A methionine near the end of a helix marks the site on this target, a BTB domain-containing protein from Pleosporales. Both helices of the starting design, a 75-residue minibinder, lean against it, while the binder's strands cover a nonpolar patch alongside. All structures and outcomes here are computed by a predictive model, and none has been confirmed by experiment.

Target sequence: MSPKSLKGSIDLSADDSSAVSALMQYCYQLDYTDHLVGLDDDAPQEITLRSHVDVFMLAERYGVSGLKKIALQKFEDFATMVLMVDGNEEQMRHAIRAMYSPSRRANVDDLRQVAVKLCANHVQAFIHDTGKTMALVYELMDEMPEFRAELFEEMASRWR

Starting binder sequence: MEERLLELLRRIYELAAKYGGKIIMDKARGGRLALKDENGNIYPLPDDLAEAIREYFRAFREARREEERERRRRR

Predicted complex (target, then binder):
């Protein structure tokens, strides 16, 4: 008996379970729950920046444009905070690796543009800072040529 | 608008440095933002730093909305 029976439903077994949960919430609420902290939240944590990337990619693969926009906005808001705080560099690293991965299954141009612009803001604001955020940006540039090229182009466009 | 955002980011950094600390997510308080000094002591955000962060997020979201409006004005 096949594990994938034909029932007229979408097969999500290969997709991330956290992202599938977000899709289901969106279908009923037009939003999804994250545990991200703002200035006023008491969330215990564990929604990661990578989680929003996974939701975006799922939404793009299945054409759920509303969810894609919500995931992009949540990514942008959390990434802004992650780059501002000390000690959360791993979240940005995992998120950027996911959107530049050759094995990604979605068009992530919008995510990449947001990530590059946010990193460029911090590079431009803190160019002589030797802190962990700048070290992360340099590490990612060394690791991923596409990220390096796109970040350089964004910085060049600002220096004109 | 991008110059405004850069100014607000620099102000946040300068305020954190004025208080001798780094902005962190305080896991003991559910990830709420806090200030951590060199000794590892964690304090609530001072009012001026918290307001600067709120102002940055407001400006950032406004810039996002303007970008969306400009895209919609294309044919």
């Amino acid at each position: 008996m096949s594990p994938k029976s034909l029932k007229g439903s979408i097969d999500l077994s290969a997709d991330d379970s956290s992202a599938v949960s977000a899709l289901m919430q969106y279908c009923y609420q037009l939003d999804y729950t994250d545990h991200l902290v703002g200035l006023d939240d008491d969330a215990p944590q564990e929604i990661t920046l990578r989680s929003h990337v996974d939701v975006f990619m799922l939404a793009e693969r299945y054409g759920v444009s509303g969810l894609k926009k919500i995931a992009l906005q949540k990514f942008e808001d959390f990434a802004t905070m992650v780059l501002m705080v000390d000690g959360n560099e791993e979240q940005m690293r995992h998120a950027i690796r996911a959107m530049y991965s050759p094995s990604r299954r979605a068009n992530v141009d919008d995510l990449r543009q947001v990530a590059v612009k946010l990193c460029a803001n911090h590079v431009q604001a803190f160019i002589h800072d030797t802190g962990k955020t700048m070290a992360l940006v340099y590490e990612l540039m060394d690791e991923m040529p596409e990220f390096r090229a796109e970040l350089f182009e964004e910085m060049a466009s600002r220096w004109r | 608008m991008e110059e405004r955002l850069l100014e607000l980011l620099r102000r946040i950094y300068e305020l954190a440095a004025k208080y001798g600390g780094k902005i962190i997510m305080d896991k003991a308080r559910g990830g709420r933002l806090a200030l951590k000094d060199e000794n590892g002591n964690i304090y609530p955000l001072p009012d001026d730093l918290a307001e600067a962060i709120r102002e940055y997020f407001r400006a950032f979201r406004e810039a996002r909305r303007e970008e969306e409006r400009e895209r919609r004005r294309r044919r």

The methionine is the target's Met84. Each trial makes one or more swaps in the current lead, which is the best design so far and begins as the starting binder.

## Trial 1: Position 33

What follows from Leu33Ser on the binder's second strand?

Computed binding goes down sharply. Leucine rests against the target's Leu39 and Met81, whereas with serine the model cannot place the binder reliably. A small polar side chain probably leaves these greasy residues poorly covered.

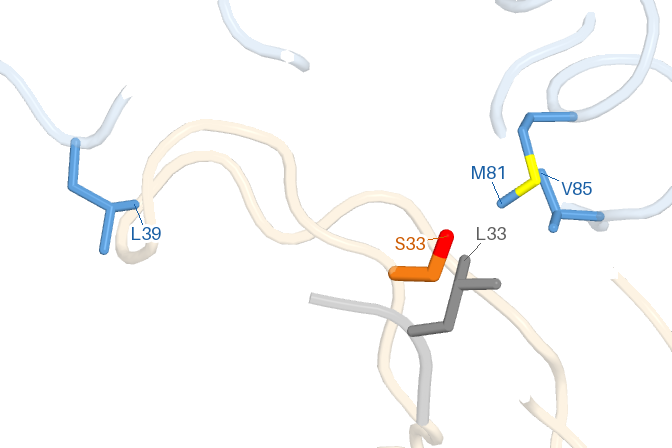
Leu33Ser is shown with the old side chain in gray, the new one in orange, and the target's Leu39, Met81 and Val85 in blue. Throughout, dashed lines are the polar contacts of just the one model drawn; the discussion ignores those that don't recur across predictions.

## Trial 2: Position 53

How does Ile53Tyr, on the second helix, fare?

The swap is predicted to be harmless but brings no gain, so it is not kept. Isoleucine touches the target's Leu39 and Met84. Tyrosine gives up Leu39, stays against Met84 and hydrogen bonds to its backbone, changes that may roughly cancel.

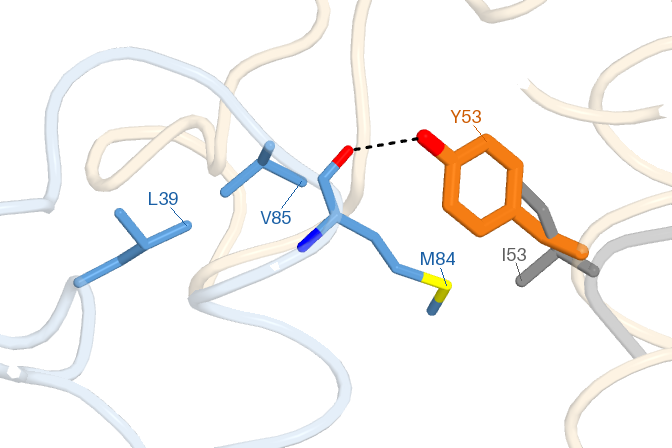
Ile53Tyr appears beside the target's Leu39, Met84 and Val85.

## Trial 3: Position 54

What does Arg54Asn do on the same helix?

This variant outperforms the starting design in silico and becomes the current lead. Arginine lies against the target's Leu39, while asparagine has no lasting contact. The benefit may be indirect: the binder's Lys22 gains a salt bridge to the target's Asp86, and its Arg10 and Tyr56 gain hydrogen bonds to the target's Ala125 backbone and Asn121, respectively, although a backbone bond to Asp86 is lost.

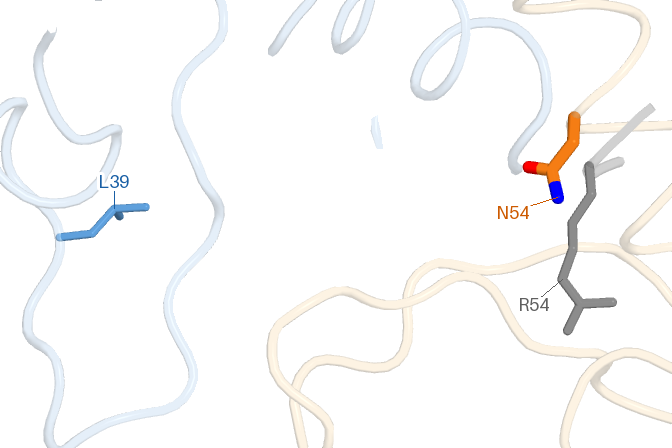
Arg54Asn is drawn with the target's Leu39.

## Trial 4: Position 61

What happens when Arg61Glu reverses a charge on the second helix?

The design is far less likely to bind, by the model. In the current lead, arginine touches the target's Gln73 and forms a salt bridge with its Asp77. Glutamate yields no dependable complex, plausibly because it brings a negative charge to an acidic surface.

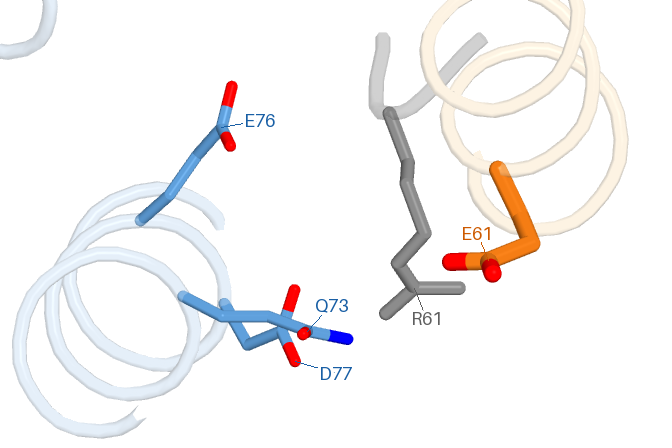
Arg61Glu is shown with the target's Gln73, Glu76 and Asp77.

## Trial 5: Positions 6, 9, 25 and 61

How do Leu6Ser, Leu9Val, Met25Tyr and Arg61Val act together?

The set is predicted to be very harmful, and the binder's placement becomes uncertain. Beforehand, its Leu6 and Leu9 on the first helix cover the target around Asn121, its Met25 on the first strand nestles among the target's Phe78, Met81, Val82 and Val85, and its Arg61 pairs with the target's Asp77. With several patches altered at once, no single swap can be blamed.

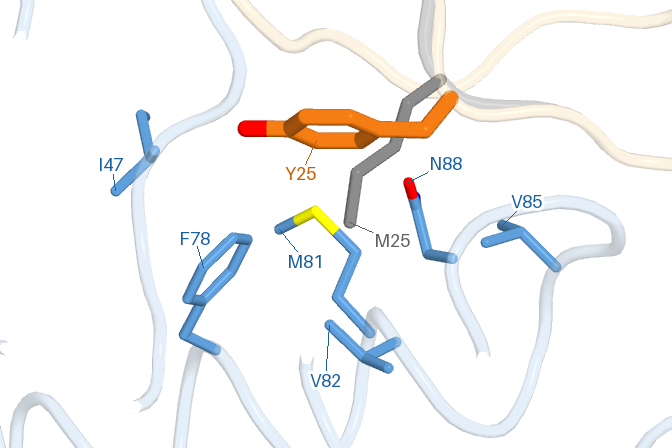
Met25Tyr is overlaid on the earlier design's pose, near the target's Phe78, Met81, Val82 and Val85.

## Trial 6: Position 56

What is the effect of Tyr56Phe, which removes a hydroxyl group from the second helix?

A much weaker binder is expected. Tyrosine sits against the target's Thr80 and Met84 and hydrogen bonds to its Asn121. Phenylalanine keeps the ring, yet the model finds no convincing arrangement. The hydroxyl appears to matter, whether through that bond or through its polarity more generally.

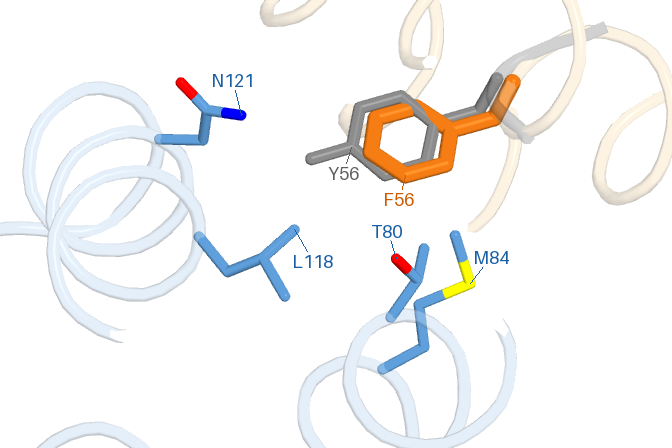
Tyr56Phe appears among the target's Thr80, Met84, Leu118 and Asn121.

## Trial 7: Position 9

How does the first helix respond to Leu9Glu?

The variant underperforms badly in silico. Leucine fits against the target's Asn121, His122 and Phe126, while the glutamate version has no well-defined position on the target. Burying a charge without a strong partner is costly, which is a likely cause here.

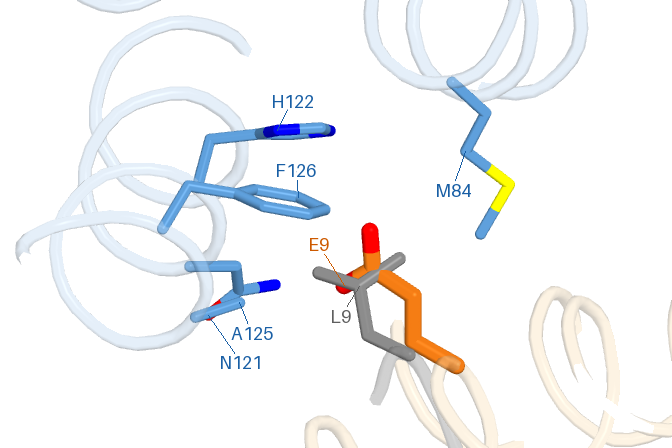
Leu9Glu is drawn near the target's Asn121, His122, Ala125 and Phe126.

## Trial 8: Position 60

What comes of Phe60Gln on the second helix?

Computed binding goes up, and the swap joins Arg54Asn in the current lead. Phenylalanine contacts the target's Glu76, Val114, Lys117 and Leu118. Glutamine lies against Glu76 and Thr80 and hydrogen bonds to the threonine, suggesting that an amide suits this partly polar spot better than a ring. The binder's Tyr56 loses its bond to the target's Asn121, so that particular bond seems dispensable.

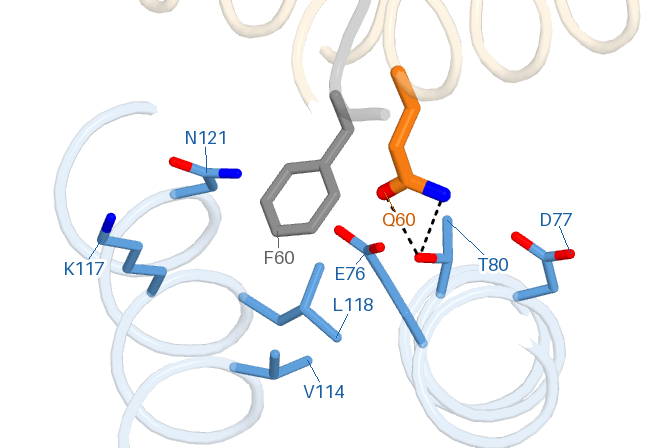
Phe60Gln is shown with the target's Glu76, Thr80, Val114, Lys117 and Leu118.

## Trial 9: Positions 23, 53, 60 and 64

Where do Ile23Ala, Ile53Val, Gln60Tyr and Arg64His leave the design?

By the model, it is much less likely to bind. The binder shifts, with its Ala23 and Val53 still touching the target's Val85 and Met84, respectively. Tyrosine hydrogen bonds to the target's Glu76 and Lys117 instead of Thr80, and histidine trades arginine's salt bridges with the target's Glu76 and Asp77 for a bond to Lys117. The lost polar pairings may contribute, but this trial cannot separate them.

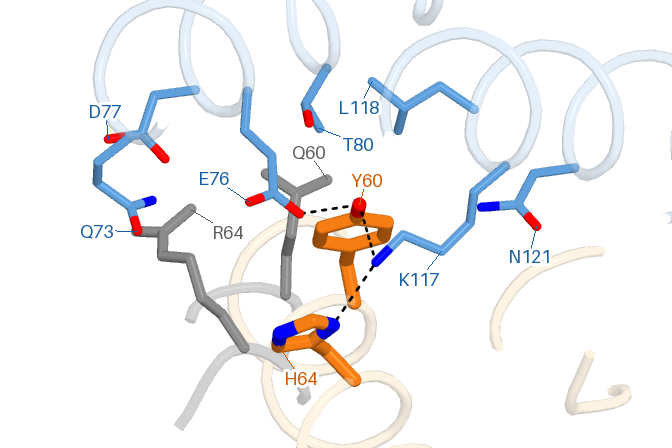
Gln60Tyr and Arg64His appear with the target's Glu76, Asp77, Thr80 and Lys117.

## Trial 10: Position 9

What does Leu9Tyr bring to the first helix?

It is predicted to be harmful, though less so than glutamate. Tyrosine keeps leucine's contacts with the target's His122 and Phe126, adds Met84 and Ala125, and hydrogen bonds to His122. These contacts do not explain the decline, a reminder that touching more of the target need not improve a design.

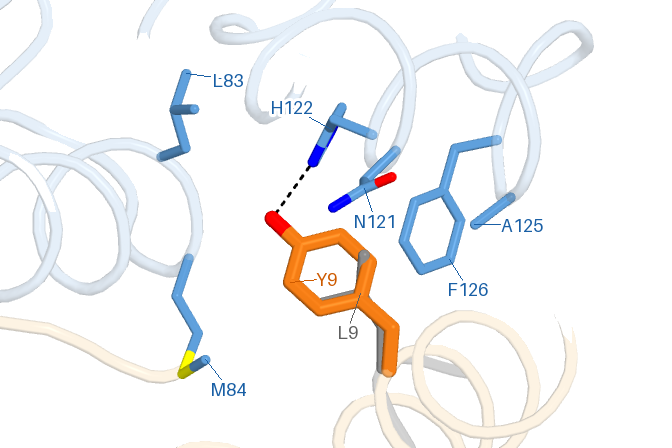
Leu9Tyr is drawn among the target's Met84, His122, Ala125 and Phe126.

## Trial 11: Position 57

How does a larger ring on the second helix, Phe57Trp, perform?

Computed binding drops steeply. Phenylalanine lies across the target's Asp77, Thr80 and Met81, and tryptophan retains only Thr80 and Met81. The target's Asp77 also switches its salt bridge from the binder's Arg64 to Arg61. The extra bulk may disturb a close fit.

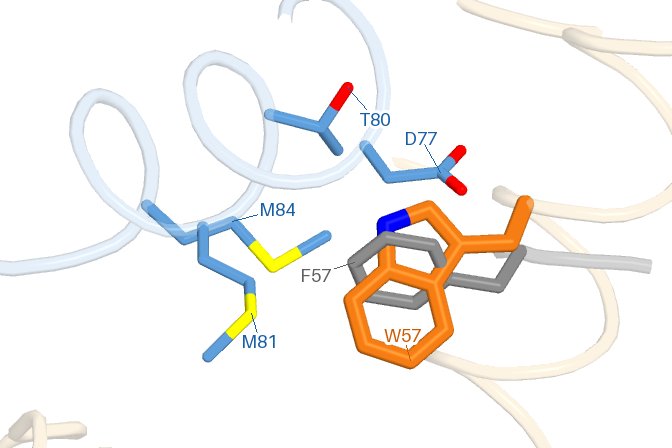
Phe57Trp is shown beside the target's Asp77, Thr80, Met81 and Met84.

## Trial 12: Positions 10, 25, 53 and 60

What results from combining Arg10Glu, Met25Asn, Ile53Val and Gln60Leu?

This is expected to be a far weaker binder, and no trustworthy placement emerges. In the current lead, Arg10 and Gln60 hydrogen bond to the target's Gln124 backbone and Thr80, respectively, while the binder's Met25 and Ile53 cover the target around Met81 and Met84. Both polar and nonpolar contacts are at stake, so the cause stays unresolved.

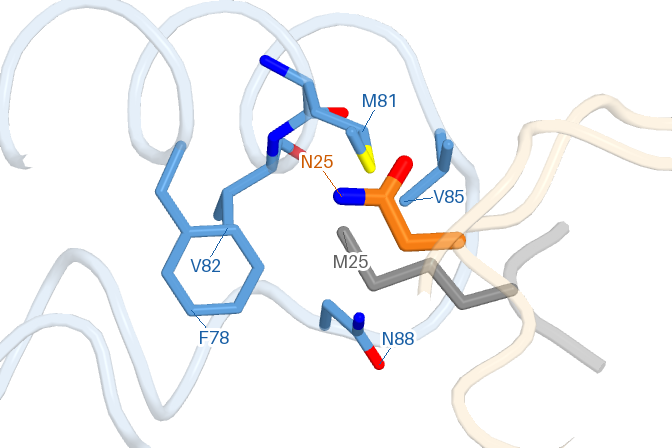
Met25Asn is overlaid on the earlier design's pose, beside the target's Phe78, Met81, Val82 and Val85.

## Trial 13: Position 2

What about Glu2Ser at the start of the first helix?

Computed binding holds about level, and the current lead stays. Glutamate forms a salt bridge with the target's Arg158 but also sits near its Glu154, whereas serine has no persistent contact. Removing an attraction and a repulsion together may balance out.

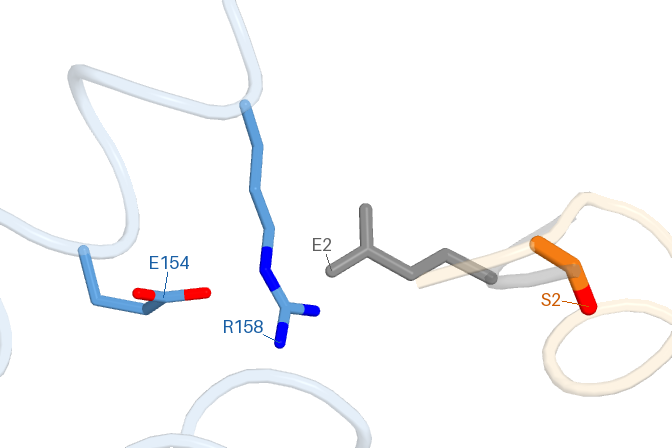
Glu2Ser appears with the target's Glu154 and Arg158.

## Trial 14: Position 64

How does Arg64Met on the second helix affect the design?

It underperforms by a wide margin in silico. Arginine touches the target's Gln73 and forms salt bridges with its Glu76 and Asp77. Methionine settles against the target's Glu76, Lys117 and Leu118, but nonpolar contact apparently cannot replace charge pairing here.

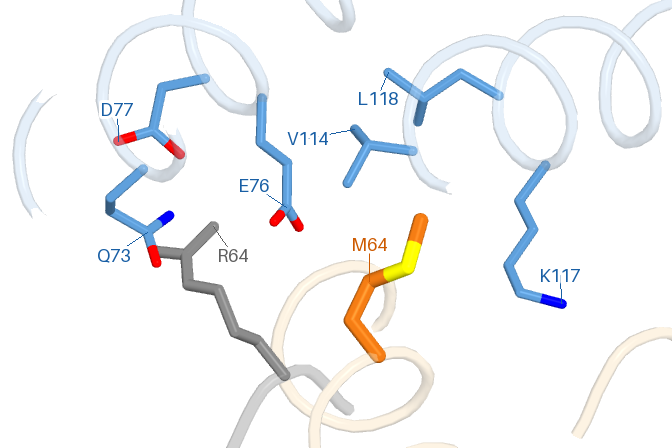
Arg64Met is drawn with the target's Gln73, Glu76, Asp77, Lys117 and Leu118.

## Trial 15: Position 53

What does the bulkier side chain of Ile53Trp do?

The design is about as likely to bind as before, by the model, and the swap is not adopted. Isoleucine touches the target's Met84, and tryptophan also reaches Met81 and Val85. Meanwhile the binder's Met25 loses the target's Phe78 and Val82, which may offset the gain.

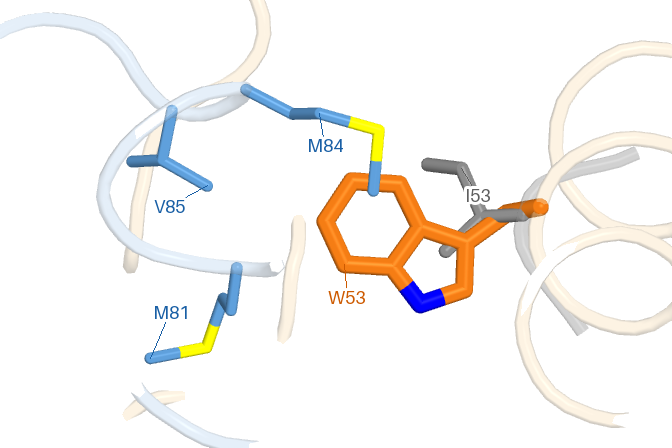
Ile53Trp is shown next to the target's Met81, Met84 and Val85.

## Trial 16: Position 60

How does Gln60Leu fare by itself?

It is predicted to be strongly harmful. Leucine touches the target's Thr80 and Leu118, but lacks glutamine's contact with Glu76 and cannot hydrogen bond to Thr80. Since glutamine also surpasses phenylalanine, that bond is a plausible source of its advantage.

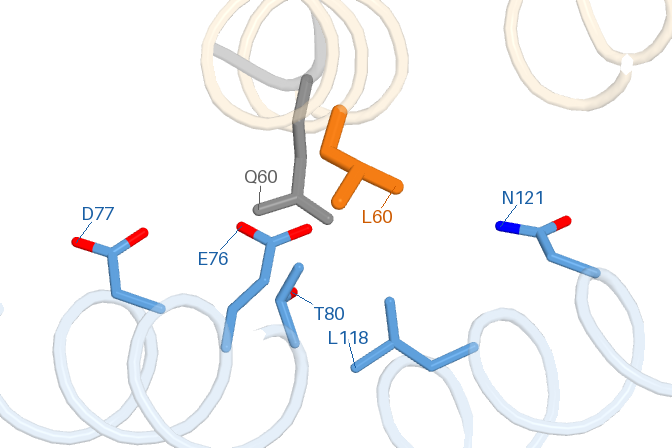
Gln60Leu appears near the target's Glu76, Thr80 and Leu118.

## Trial 17: Positions 23, 27, 33 and 64

What is the joint effect of Ile23Leu, Lys27Thr, Leu33Val and Arg64Lys?

Computed binding goes far down. On the strands, leucine adds contact with the target's Met84 and valine with its Val85. In a binder loop, threonine loses a glancing contact with the target's Glu46. Lys64 hydrogen bonds to the target's Gln73 and keeps the salt bridge to Glu76, but not the one to Asp77. That loss could matter, although no swap is isolated.

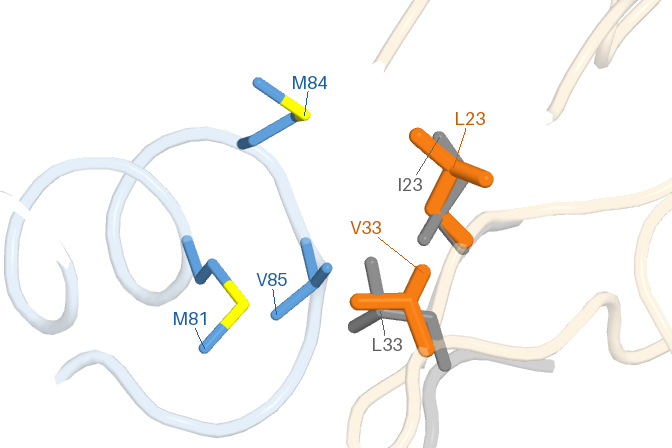
Ile23Leu and Leu33Val are drawn with the target's Met81, Met84 and Val85.

## Trial 18: Positions 2, 6, 25 and 36

What happens with Glu2Ser, Leu6Ile, Met25Leu and Lys36Arg together?

The variant is expected to be a stronger binder and becomes the current lead. On the second strand, Arg36 makes a salt bridge with the target's Asp86, where lysine has no stable contact. The binder's Ile6 keeps the target's Asn121, Gln124 and Ala125, and its Leu25 keeps Met81 and Val85 while leaving Phe78 and Val82. Serine gives up the salt bridge to the target's Arg158 and only grazes it. Glu2Ser alone is neutral, and the new salt bridge is a plausible but unproven source of the gain.

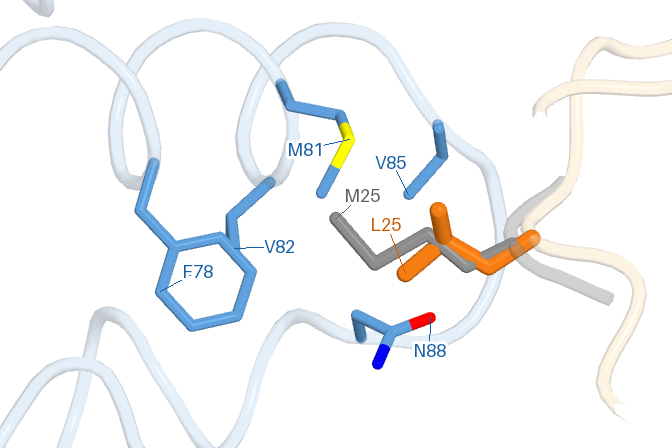
Met25Leu is shown among the target's Phe78, Met81, Val82 and Val85.

## The resulting design

The best design overall carries Glu2Ser, Leu6Ile, Met25Leu, Lys36Arg, Arg54Asn and Phe60Gln. It far outperforms the starting binder in silico, and its interface is predicted with confidence.

Final binder sequence: MSERLIELLRRIYELAAKYGGKIILDKARGGRLALRDENGNIYPLPDDLAEAINEYFRAQREARREEERERRRRR

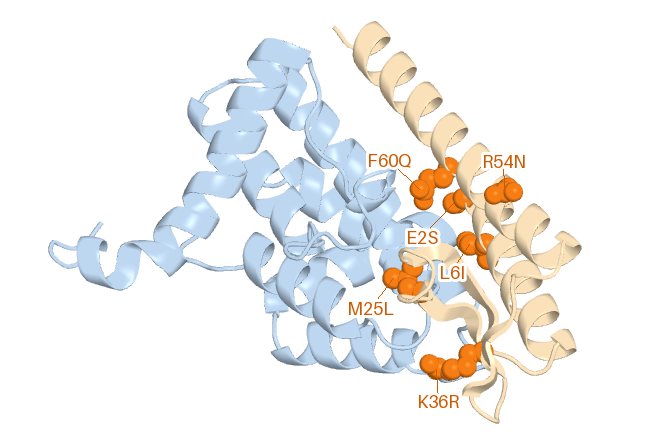
The whole final complex shows the target in pale blue and the binder in pale orange, with side chains that differ from the start as orange spheres.

## What this target wants

The predictions favor nonpolar cover over the target's Met81, Met84 and Val85, supplied by the binder's Leu25, Leu33, Ile53 and Phe57. Binder position 53 tolerates large rings, whereas tryptophan at 57 and serine at 33 are strongly disfavored. Against the target's stretch from Asn121 to Phe126, the favored design has aliphatic side chains at 6 and 9, with leucine preferred to glutamate or tyrosine at 9. The binder's Arg10, Tyr13 and Ile23 add hydrogen bonds to the target's backbone.

Near the target's Thr80, the model prefers polar groups: glutamine over leucine or phenylalanine at binder position 60, and tyrosine over phenylalanine at 56. It also prefers asparagine to arginine at 54, without a direct contact to explain why.

At the edges, the predictions favor complementary charge. The binder's Arg64 pairs with the target's Glu76 and Asp77, and its Arg36, Glu67 and Glu68 pair with the target's Asp86, Lys117 and Lys69, respectively. By the model, a design should avoid replacing the positive charge at 64 with a nonpolar side chain, or placing an acid at 61 opposite the target's acidic patch.